A binder to this site on the ribonuclease VapC from Actinomycetota has a mixed surface to deal with. Acidic side chains and exposed loop backbone, which are costly to take out of water without polar partners, lie beside hydrophobic side chains on strands and helices.

Target sequence: MKVIDASAFIDSVSHGERGPALGLHLEDDLFAPDLLVSEVLAFLRRKLQQGKLTQAEADDLVQRFRRAPIEYLHTWPYAEQIWQWRHTMTAYDATYVALAADLGATLVTSDLRLARAAAGLVPVIAV

Starting nanobody (VHH): QVKLEESGGGSVQAGGSLRLSCAASGHGVSLLTMGWFRQVPGKEREGVARIVIRSGATWYADSVRDRFTISQDNAKNTVYLQMNSLKLEDTAIYYCTLVVLGLGPPRRLSRVWGQGTQVTVSS

Here is the predicted structure of the unmutated complex.
């Protein structure tokens, strides 16, 4: 059972070399905080504004994201834990780590900063 | 406690169809995902299809994509696997599975398995 972040989703559907390896790890039950929605959409908007995606490509990725078999879970119960980790990771990163810890799930990410921050706290698959 | 009731297996000729059903019952947990794994004797269990109960989002193994369809009836906590264009290699024991979330902290995830349903495809 896996908790995924925005990097894991984006890179899994991209044509880059990490896509196939991430795809194999995402052949599991997938969980995320609702924060994932904002982070994915903000990333796609940024790439569109930078001219790194066409409008058609961005719209396709939004639909693929909407169809992804991800269970979204609330994270308000982790506010204290997120606060306690404020010196070692961002509140955004701590949200994913706290959810993975609470669920007993493995965090899957291609973000090396998040992977390092989560190491020793939860099981991590960094691709 | 959560229980799974499976039905719909059997024998069919290649190219035929079968429909599996799995009904979940129980309390004290949140039901998150339902689906099927299958196992050929001597091999590891492999995922076939799953559905996220709340959103209806689906996943299929590449080997069954476009031939199998998973659907749900949320009023009955029941999922269905429509298996069309069956092949000899689809012969296996099909296990209904359910992912549940405990209610207390920690909210540990756990997986519940059905008893398994034999599907046999013959030429």
């Amino acid at each position: 059972m896996k908790v995924i972040d925005a990097s894991a989703f984006i890179d899994s559907v991209s044509h880059g070399e990490r896509g196939p390896a991430l795809g194999l790890h995402l052949e599991d039950d997938l969980f995320a905080p609702d924060l994932l929605v904002s982070e994915v959409l903000a990333f796609l908007r940024r790439k569109l504004q930078q001219g790194k995606l066409t409008q058609a490509e961005a719209d396709d990725l939004v639909q693929r994201f909407r169809r992804a078999p991800i269970e979204y879970l609330h994270t308000w119960p982790y506010a204290e834990q997120i606060w306690q980790w404020r010196h070692t990771m961002t509140a955004y990163d701590a949200t994913y780590v706290a959810l993975a810890a609470d669920l007993g799930a493995t965090l899957v990410t291609s973000d090396l900063r998040l992977a390092r921050a989560a190491a020793g706290l939860v099981p991590v698959i960094a691709v | 406690q959560v229980k799974l009731e499976e039905s719909g297996g059997g024998s069919v000729q290649a190219g035929g169809s079968l429909r599996l059903s799995c009904a979940a019952s129980g309390h004290g947990v949140s039901l998150l995902t339902m689906g099927w794994f299958r196992q050929v004797p001597g091999k590891e269990r492999e995922g076939v299809a799953r559905i996220v109960i709340r959103s209806g989002a689906t996943w299929y193994a590449d080997s069954v994509r476009d031939r199998f369809t998973i659907s749900q009836d949320n009023a009955k906590n029941t999922v269905y696997l429509q298996m069309n264009s069956l092949k000899l290699e689809d012969t296996a024991i099909y296990y209904c599975t359910l992912v549940v979330l405990g209610l207390g902290p920690p909210r540990r995830l756990s997986r519940v398995w059905g008893q398994g349903t034999q599907v046999t495809v013959s030429s």

Every structure here is computed, and every effect comes from a model's rating of the predicted interface, not from measurement. Residues are numbered sequentially along each chain, without an antibody numbering scheme.

The starting binder uses all three of its recognition loops. CDR1 lies against target Phe31 and Glu71, CDR2 spans the target's acidic Glu27–Asp29 loop and the stretch around Pro69, and CDR3 reaches target Met1 and Asp102–Gly104. Each round makes substitutions in the current lead, the best design so far, and is judged against it.

## Round 1

What does p.Val52Phe + p.Ala57Glu, both in CDR2, do to the starting design?

Result: Predicted binding is greatly reduced. Binder Val52 originally rests against target Pro69, Ile70 and Glu71, and binder Ala57 also touches that proline. The variant cannot be placed reliably, so its contacts are unknown. A bulky ring may crowd this surface, though its effect cannot be separated from that of the added charge.

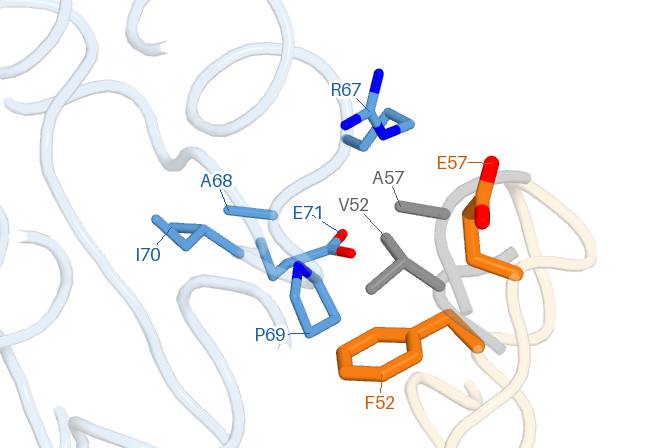
The p.Val52Phe + p.Ala57Glu substitutions beside target Arg67–Glu71, with old side chains in gray, new ones in orange and target residues in blue. Throughout, dashed lines are the polar contacts of just the one model drawn; a bond that most other predictions lack is treated as absent in the text.

## Round 2

How does p.Thr58Met + p.Arg111Pro, in CDR2 and CDR3 respectively, fare?

Result: The variant is much less likely to bind, by the model. Binder Thr58 only grazes target Arg67 and Pro69, whereas binder Arg111 forms a salt bridge with target Asp29. No dependable complex emerges after the change. Proline removes the charge and restricts the backbone, making it the likelier cause.

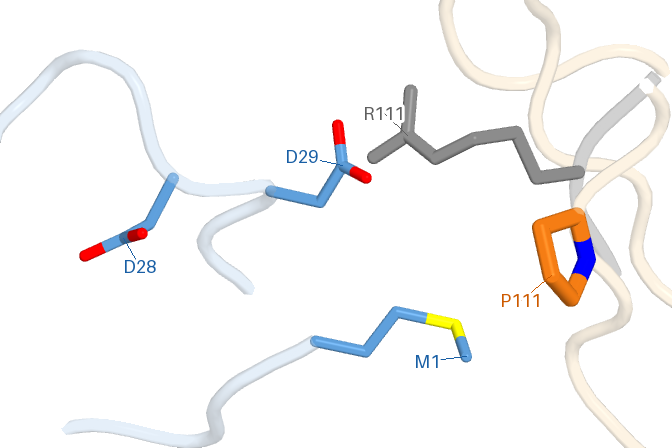
The p.Arg111Pro substitution with target Met1, Asp28 and Asp29.

## Round 3

What follows when p.Arg50Ile + p.Arg108Thr replaces two arginines?

Result: The pair is expected to reduce affinity sharply. In CDR2, Arg50 pairs with target Asp29 and hydrogen-bonds to the Asp28 backbone; in CDR3, Arg108 bonds to the backbone of target Ala101 and Asp102. The model finds no convincing placement for the variant, perhaps because short, neutral side chains cannot replace these interactions.

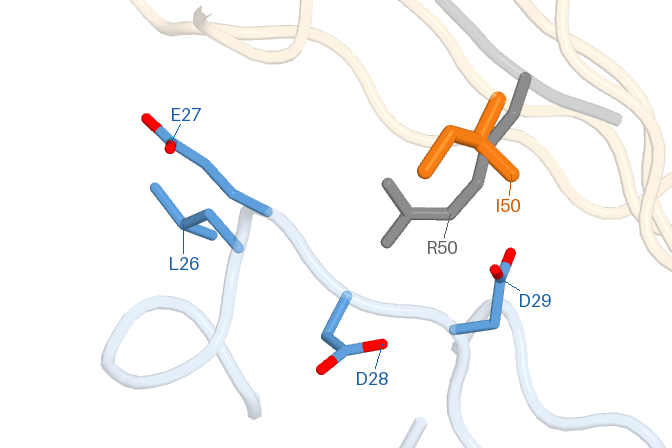
The p.Arg50Ile substitution beside target Leu26–Asp29.

## Round 4

How does the design respond to p.Arg50Lys + p.Arg54Ser in CDR2?

Result: Predicted binding is improved, and this variant becomes the current lead. Binder Lys50 gives up arginine's salt bridge to target Asp29 but hydrogen-bonds to the backbone of Leu26, Glu27 and Asp28. Its compact ammonium group may suit this cluster of carbonyl oxygens. Binder Ser54 hydrogen-bonds to target Glu71, replacing a salt bridge there and a bond to the Tyr72 backbone.

Elsewhere, binder Trp59 gains contact with target Leu26, while binder Thr33 and Arg108 lose hydrogen bonds to target Asp29 and the Asp102 backbone, respectively. Neither substitution can be credited alone.

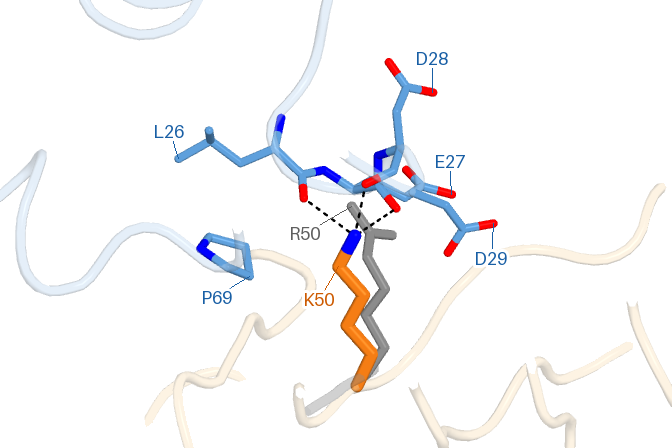
The p.Arg50Lys substitution with target Leu26–Asp29 and Pro69.

## Round 5

What is the effect of p.Thr33Val + p.Lys50Glu?

Result: This is expected to be a far weaker binder. CDR1 Thr33 now only brushes target Asp29, but binder Lys50 donates hydrogen bonds to the acidic loop. Glutamate cannot do that and is probably repelled by the nearby carboxylates, although there is no reliable modelled arrangement to confirm it.

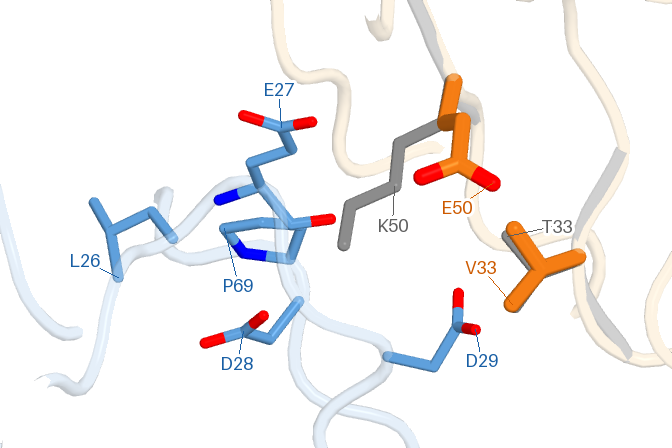
The p.Thr33Val + p.Lys50Glu variant laid onto the earlier design's pose, beside target Leu26–Asp29 and Pro69.

## Round 6

Does p.Ala57Glu + p.Pro106His, at two lightly engaged positions, change anything?

Result: Predicted binding is reduced. Binder Ala57 skims target Arg67–Pro69, and its replacement lies against Arg67 without forming a salt bridge. In CDR3, Pro106 just reaches target Asp102, whereas His106 has no consistent contact. Neighbouring binder Arg107 loses packing and a backbone hydrogen bond with target Asp102, suggesting that proline helps shape this loop.

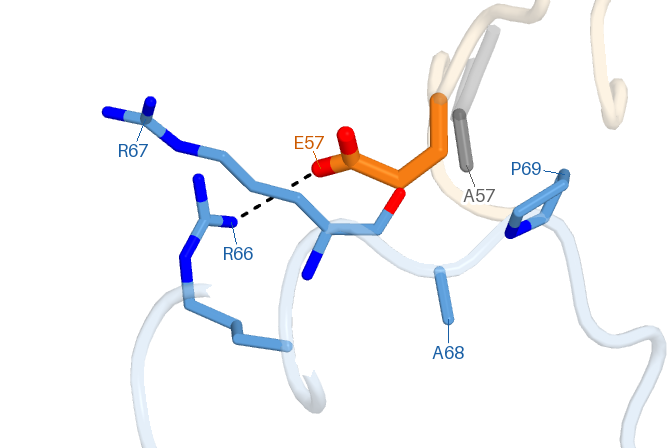
The p.Ala57Glu substitution next to target Arg66–Pro69.

## Round 7

How does p.Lys50Tyr + p.Leu109Ala compare with the current lead?

Result: By the model, binding is far less likely. Besides the loop hydrogen bonds of binder Lys50, the lead has CDR3 Leu109 nestled against target Met1, Phe31 and Leu103. The variant has no trustworthy docked position. Alanine probably leaves that hydrophobic patch uncovered, while tyrosine lacks lysine's charge and flexibility.

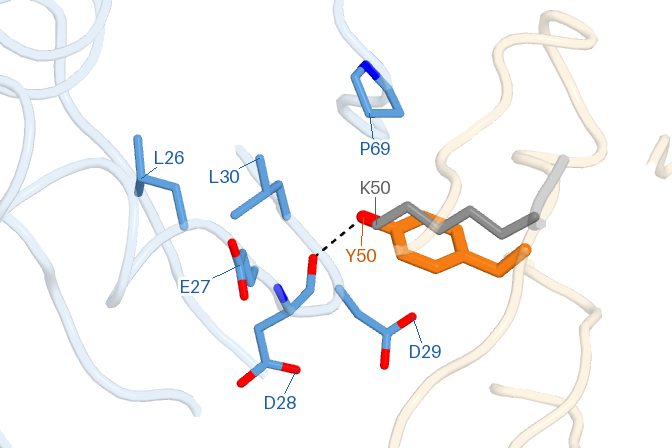
The p.Lys50Tyr substitution with target Leu26–Leu30 and Pro69.

## Round 8

What happens with p.Leu32Ile + p.Arg107Val?

Result: A large drop in affinity is expected. CDR1 Leu32 contacts target Phe31 and Glu71. CDR3 Arg107 hydrogen-bonds to target Tyr78 and holds Asp102 through both a salt bridge and backbone bonds. The variant's placement is uncertain. Valine cannot reproduce arginine's polar side-chain contacts, a plausible cause, but isoleucine's different branching may also matter.

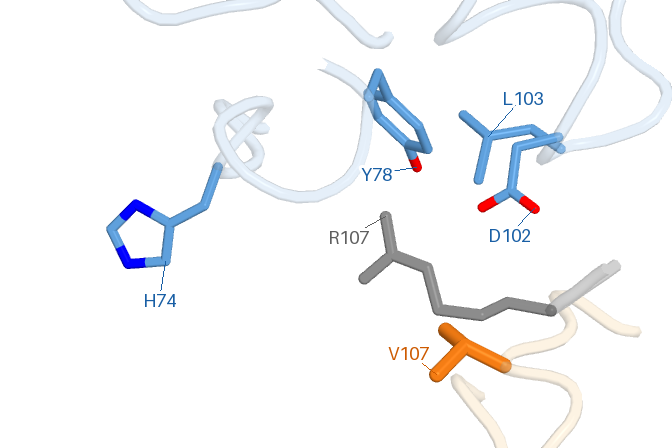
The p.Arg107Val substitution among target His74, Tyr78, Asp102 and Leu103.

## Round 9

How does CDR3 respond to p.Arg108Lys + p.Leu109Phe?

Result: The variant is expected to be a weaker binder. In the lead, Arg108 bonds to the backbone of target Ala101 and touches Gly104, while binder Leu109 covers the hydrophobic patch and shares a backbone hydrogen bond with target Leu103. The new contacts cannot be assigned with confidence. Since charge and hydrophobicity are preserved, shape may matter at one or both positions.

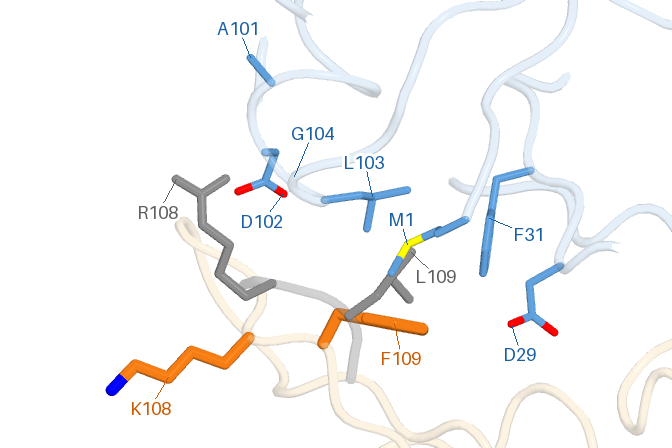
The p.Arg108Lys + p.Leu109Phe substitutions with target Met1, Phe31 and Ala101–Gly104.

## Round 10

What does the model make of p.Pro106Val + p.Arg111Tyr?

Result: Predicted binding falls steeply. Binder Pro106 makes little direct contact, whereas binder Arg111 supplies the salt bridge to target Asp29, which neutral tyrosine cannot form. The model settles on no clear complex. As in round 2, lost charge is a reasonable explanation, though the loop may also change shape.

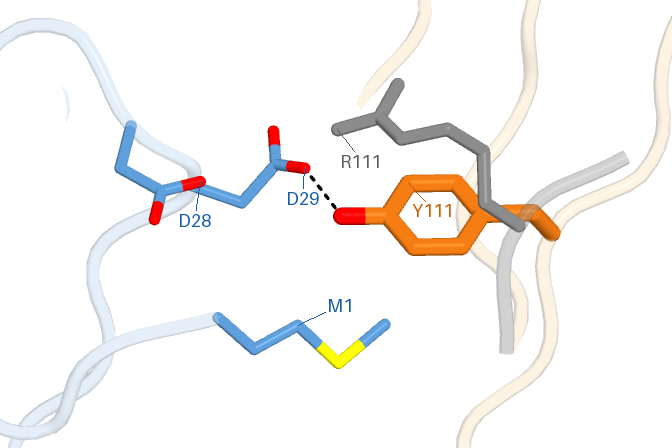
The p.Arg111Tyr substitution near target Met1, Asp28 and Asp29.

## Round 11

What comes of adding polar groups with p.Leu32Thr + p.Ala57Asn?

Result: The pair is expected to enhance affinity, and both substitutions enter the current lead. Binder Thr32 keeps leucine's contacts with target Phe31 and Glu71. Where alanine made only glancing contact, binder Asn57 hydrogen-bonds to the backbone of target Arg66 and Ala68 and sits against Arg67 and Ala68. An amide can both donate and accept hydrogen bonds, which plausibly suits exposed backbone, but threonine may contribute too.

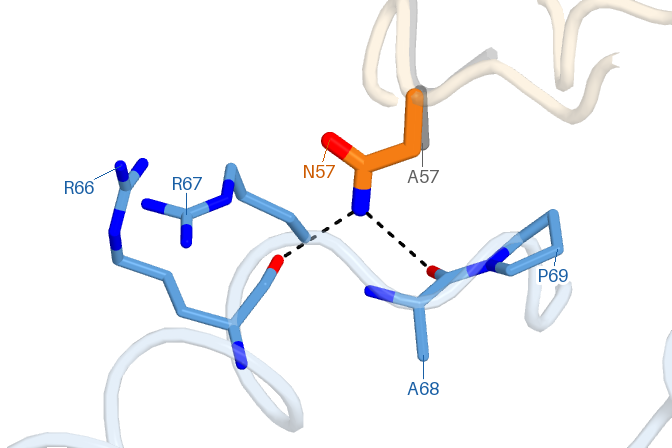
The p.Ala57Asn substitution beside target Arg66–Pro69.

## Round 12

How do the same positions respond to p.Thr32Asn + p.Asn57Asp?

Result: The model rates this variant much less likely to bind. Neither the packing of binder Thr32 nor the hydrogen bonds of binder Asn57 can be followed into a reliable new complex. Aspartate resembles asparagine in shape but lacks its donor group, while asparagine at binder position 32 may be too polar for target Phe31.

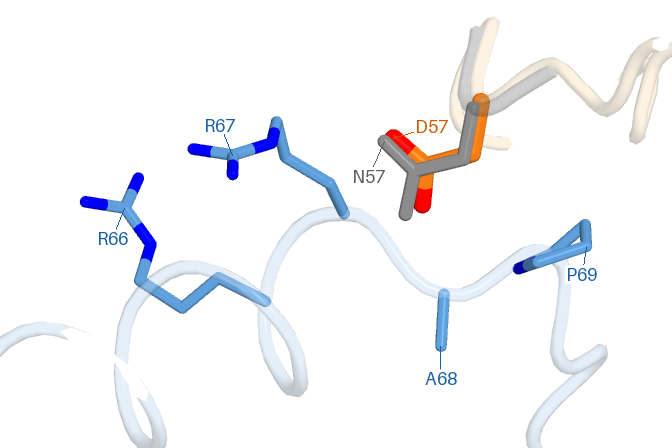
The p.Asn57Asp substitution beside target Arg66–Pro69.

## Round 13

What is the outcome of p.Leu31Tyr + p.Gly104Thr, in the binder's CDR1 and CDR3?

Result: This is expected to be a stronger binder, and it becomes the current lead. Neither position touches the target consistently, before or after. Elsewhere, binder Leu101 gains contact with target Leu103, and binder Arg108 gains a backbone-to-backbone hydrogen bond with target Asp102. An indirect effect on loop shape is possible, but direct contacts do not explain the gain.

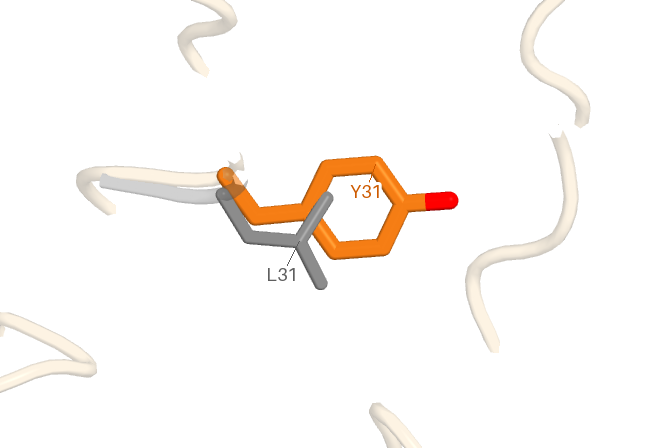
The p.Leu31Tyr substitution, with no target residue close enough to be drawn.

## Round 14

What happens when p.Lys50Arg + p.Asn57Ala restores two starting residues?

Result: The reversal is expected to reduce affinity. Binder Arg50 regains its salt bridge with target Asp29 but lacks lysine's bonds to the Leu26 and Glu27 backbone. Binder Ala57 touches target Pro69 in place of asparagine's hydrogen bonds, and binder Trp59 loses contact with target Leu26. Together, the lost contacts appear to outweigh the recovered charge pair.

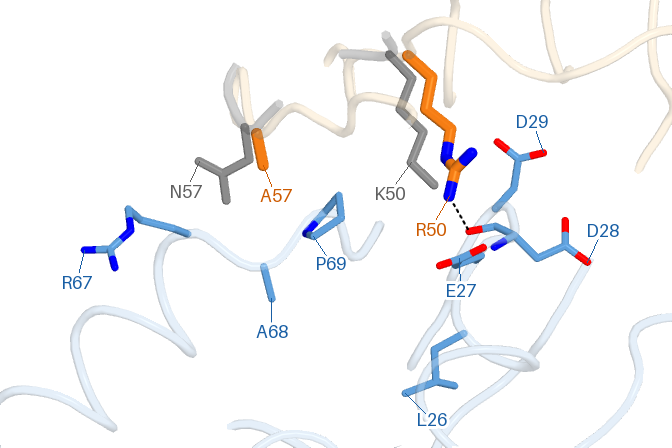
The p.Lys50Arg + p.Asn57Ala substitutions with target Leu26–Asp29 and Arg67–Pro69.

## Round 15

Where does p.Val99Ser + p.Arg111Gln, both in CDR3, leave the design?

Result: Predicted binding is greatly reduced. The two positions exchange partners: binder Val99 touches target Met1, but serine hydrogen-bonds to Asp29; binder Arg111 pairs with target Asp29, but glutamine leans on Met1. Binder Arg107 also loses its backbone-to-backbone bond with target Asp102. Neutral polar groups seem poor replacements for a salt bridge and a hydrophobic contact.

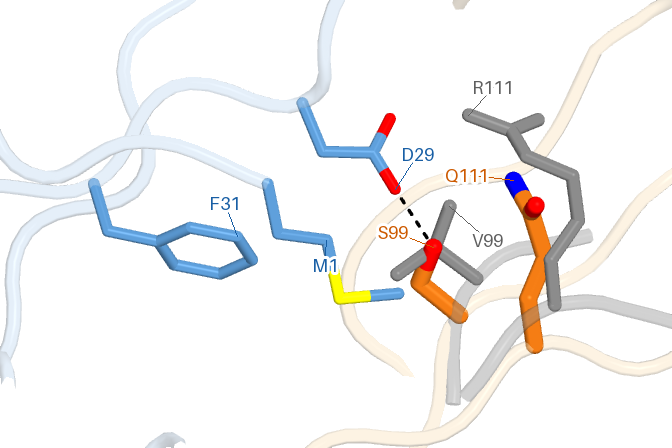
The p.Val99Ser + p.Arg111Gln substitutions with target Met1, Asp29 and Phe31.

## Round 16

How does p.Thr32Leu + p.Asn57Phe fare?

Result: A much weaker binder is expected. Binder Leu32 contacts target Phe31 and Glu71, as threonine does. Binder Phe57 rests against target Arg66, but its ring cannot make asparagine's hydrogen bonds to the backbone. That loss is the more visible explanation, though it is not tested alone.

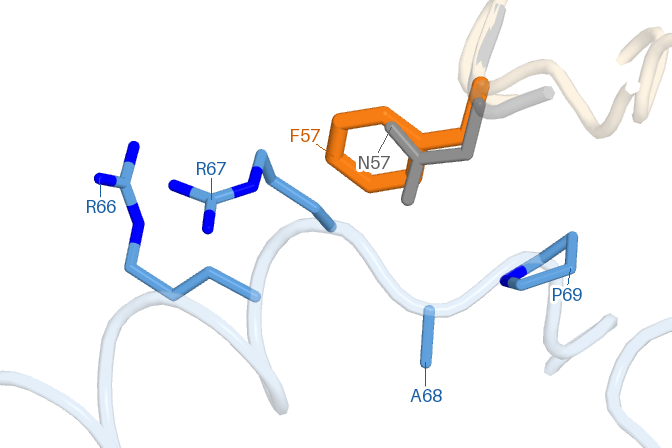
The p.Asn57Phe substitution next to target Arg66–Pro69.

## What the predictions favor

The best design comes from round 13 and carries p.Leu31Tyr + p.Leu32Thr + p.Arg50Lys + p.Arg54Ser + p.Ala57Asn + p.Gly104Thr. Its predicted binding is greatly improved over the start, and its interface is modelled with moderate confidence.

Final sequence: QVKLEESGGGSVQAGGSLRLSCAASGHGVSYTTMGWFRQVPGKEREGVAKIVISSGNTWYADSVRDRFTISQDNAKNTVYLQMNSLKLEDTAIYYCTLVVLGLTPPRRLSRVWGQGTQVTVSS

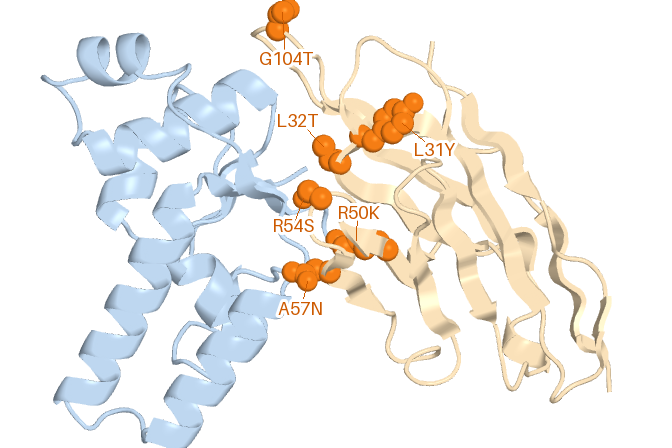
The whole final complex, with the target in pale blue, the binder in pale orange and side chains that differ from the start as orange spheres.

Because substitutions always come in pairs, preferences at single positions are inferences. In CDR2, the predictions favor side chains that hydrogen-bond to target backbone: Lys50 for the acidic loop and Asn57 for target Arg66 and Ala68. Binder Val52 and Trp59 provide packing around target Pro69, while binder Thr32 and Ser54 meet target Glu71. Binder Tyr31 and Thr104 are favored together despite lacking steady contacts.

In CDR3, the predictions favor arginines at 107 and 111, opposite target Asp102 and Asp29, and retaining binder Pro106 and Arg108. Aliphatic binder residues Val99, Leu101 and Leu109 cover the hydrophobic surface of target Met1, Phe31, Leu73 and Leu103.

The changes to avoid in the binder, by the model, are acidic residues at 50 or 57, loss of positive charge at 50, 107 or 111, aromatic rings at 52 or 57, and either shrinking or enlarging Leu109.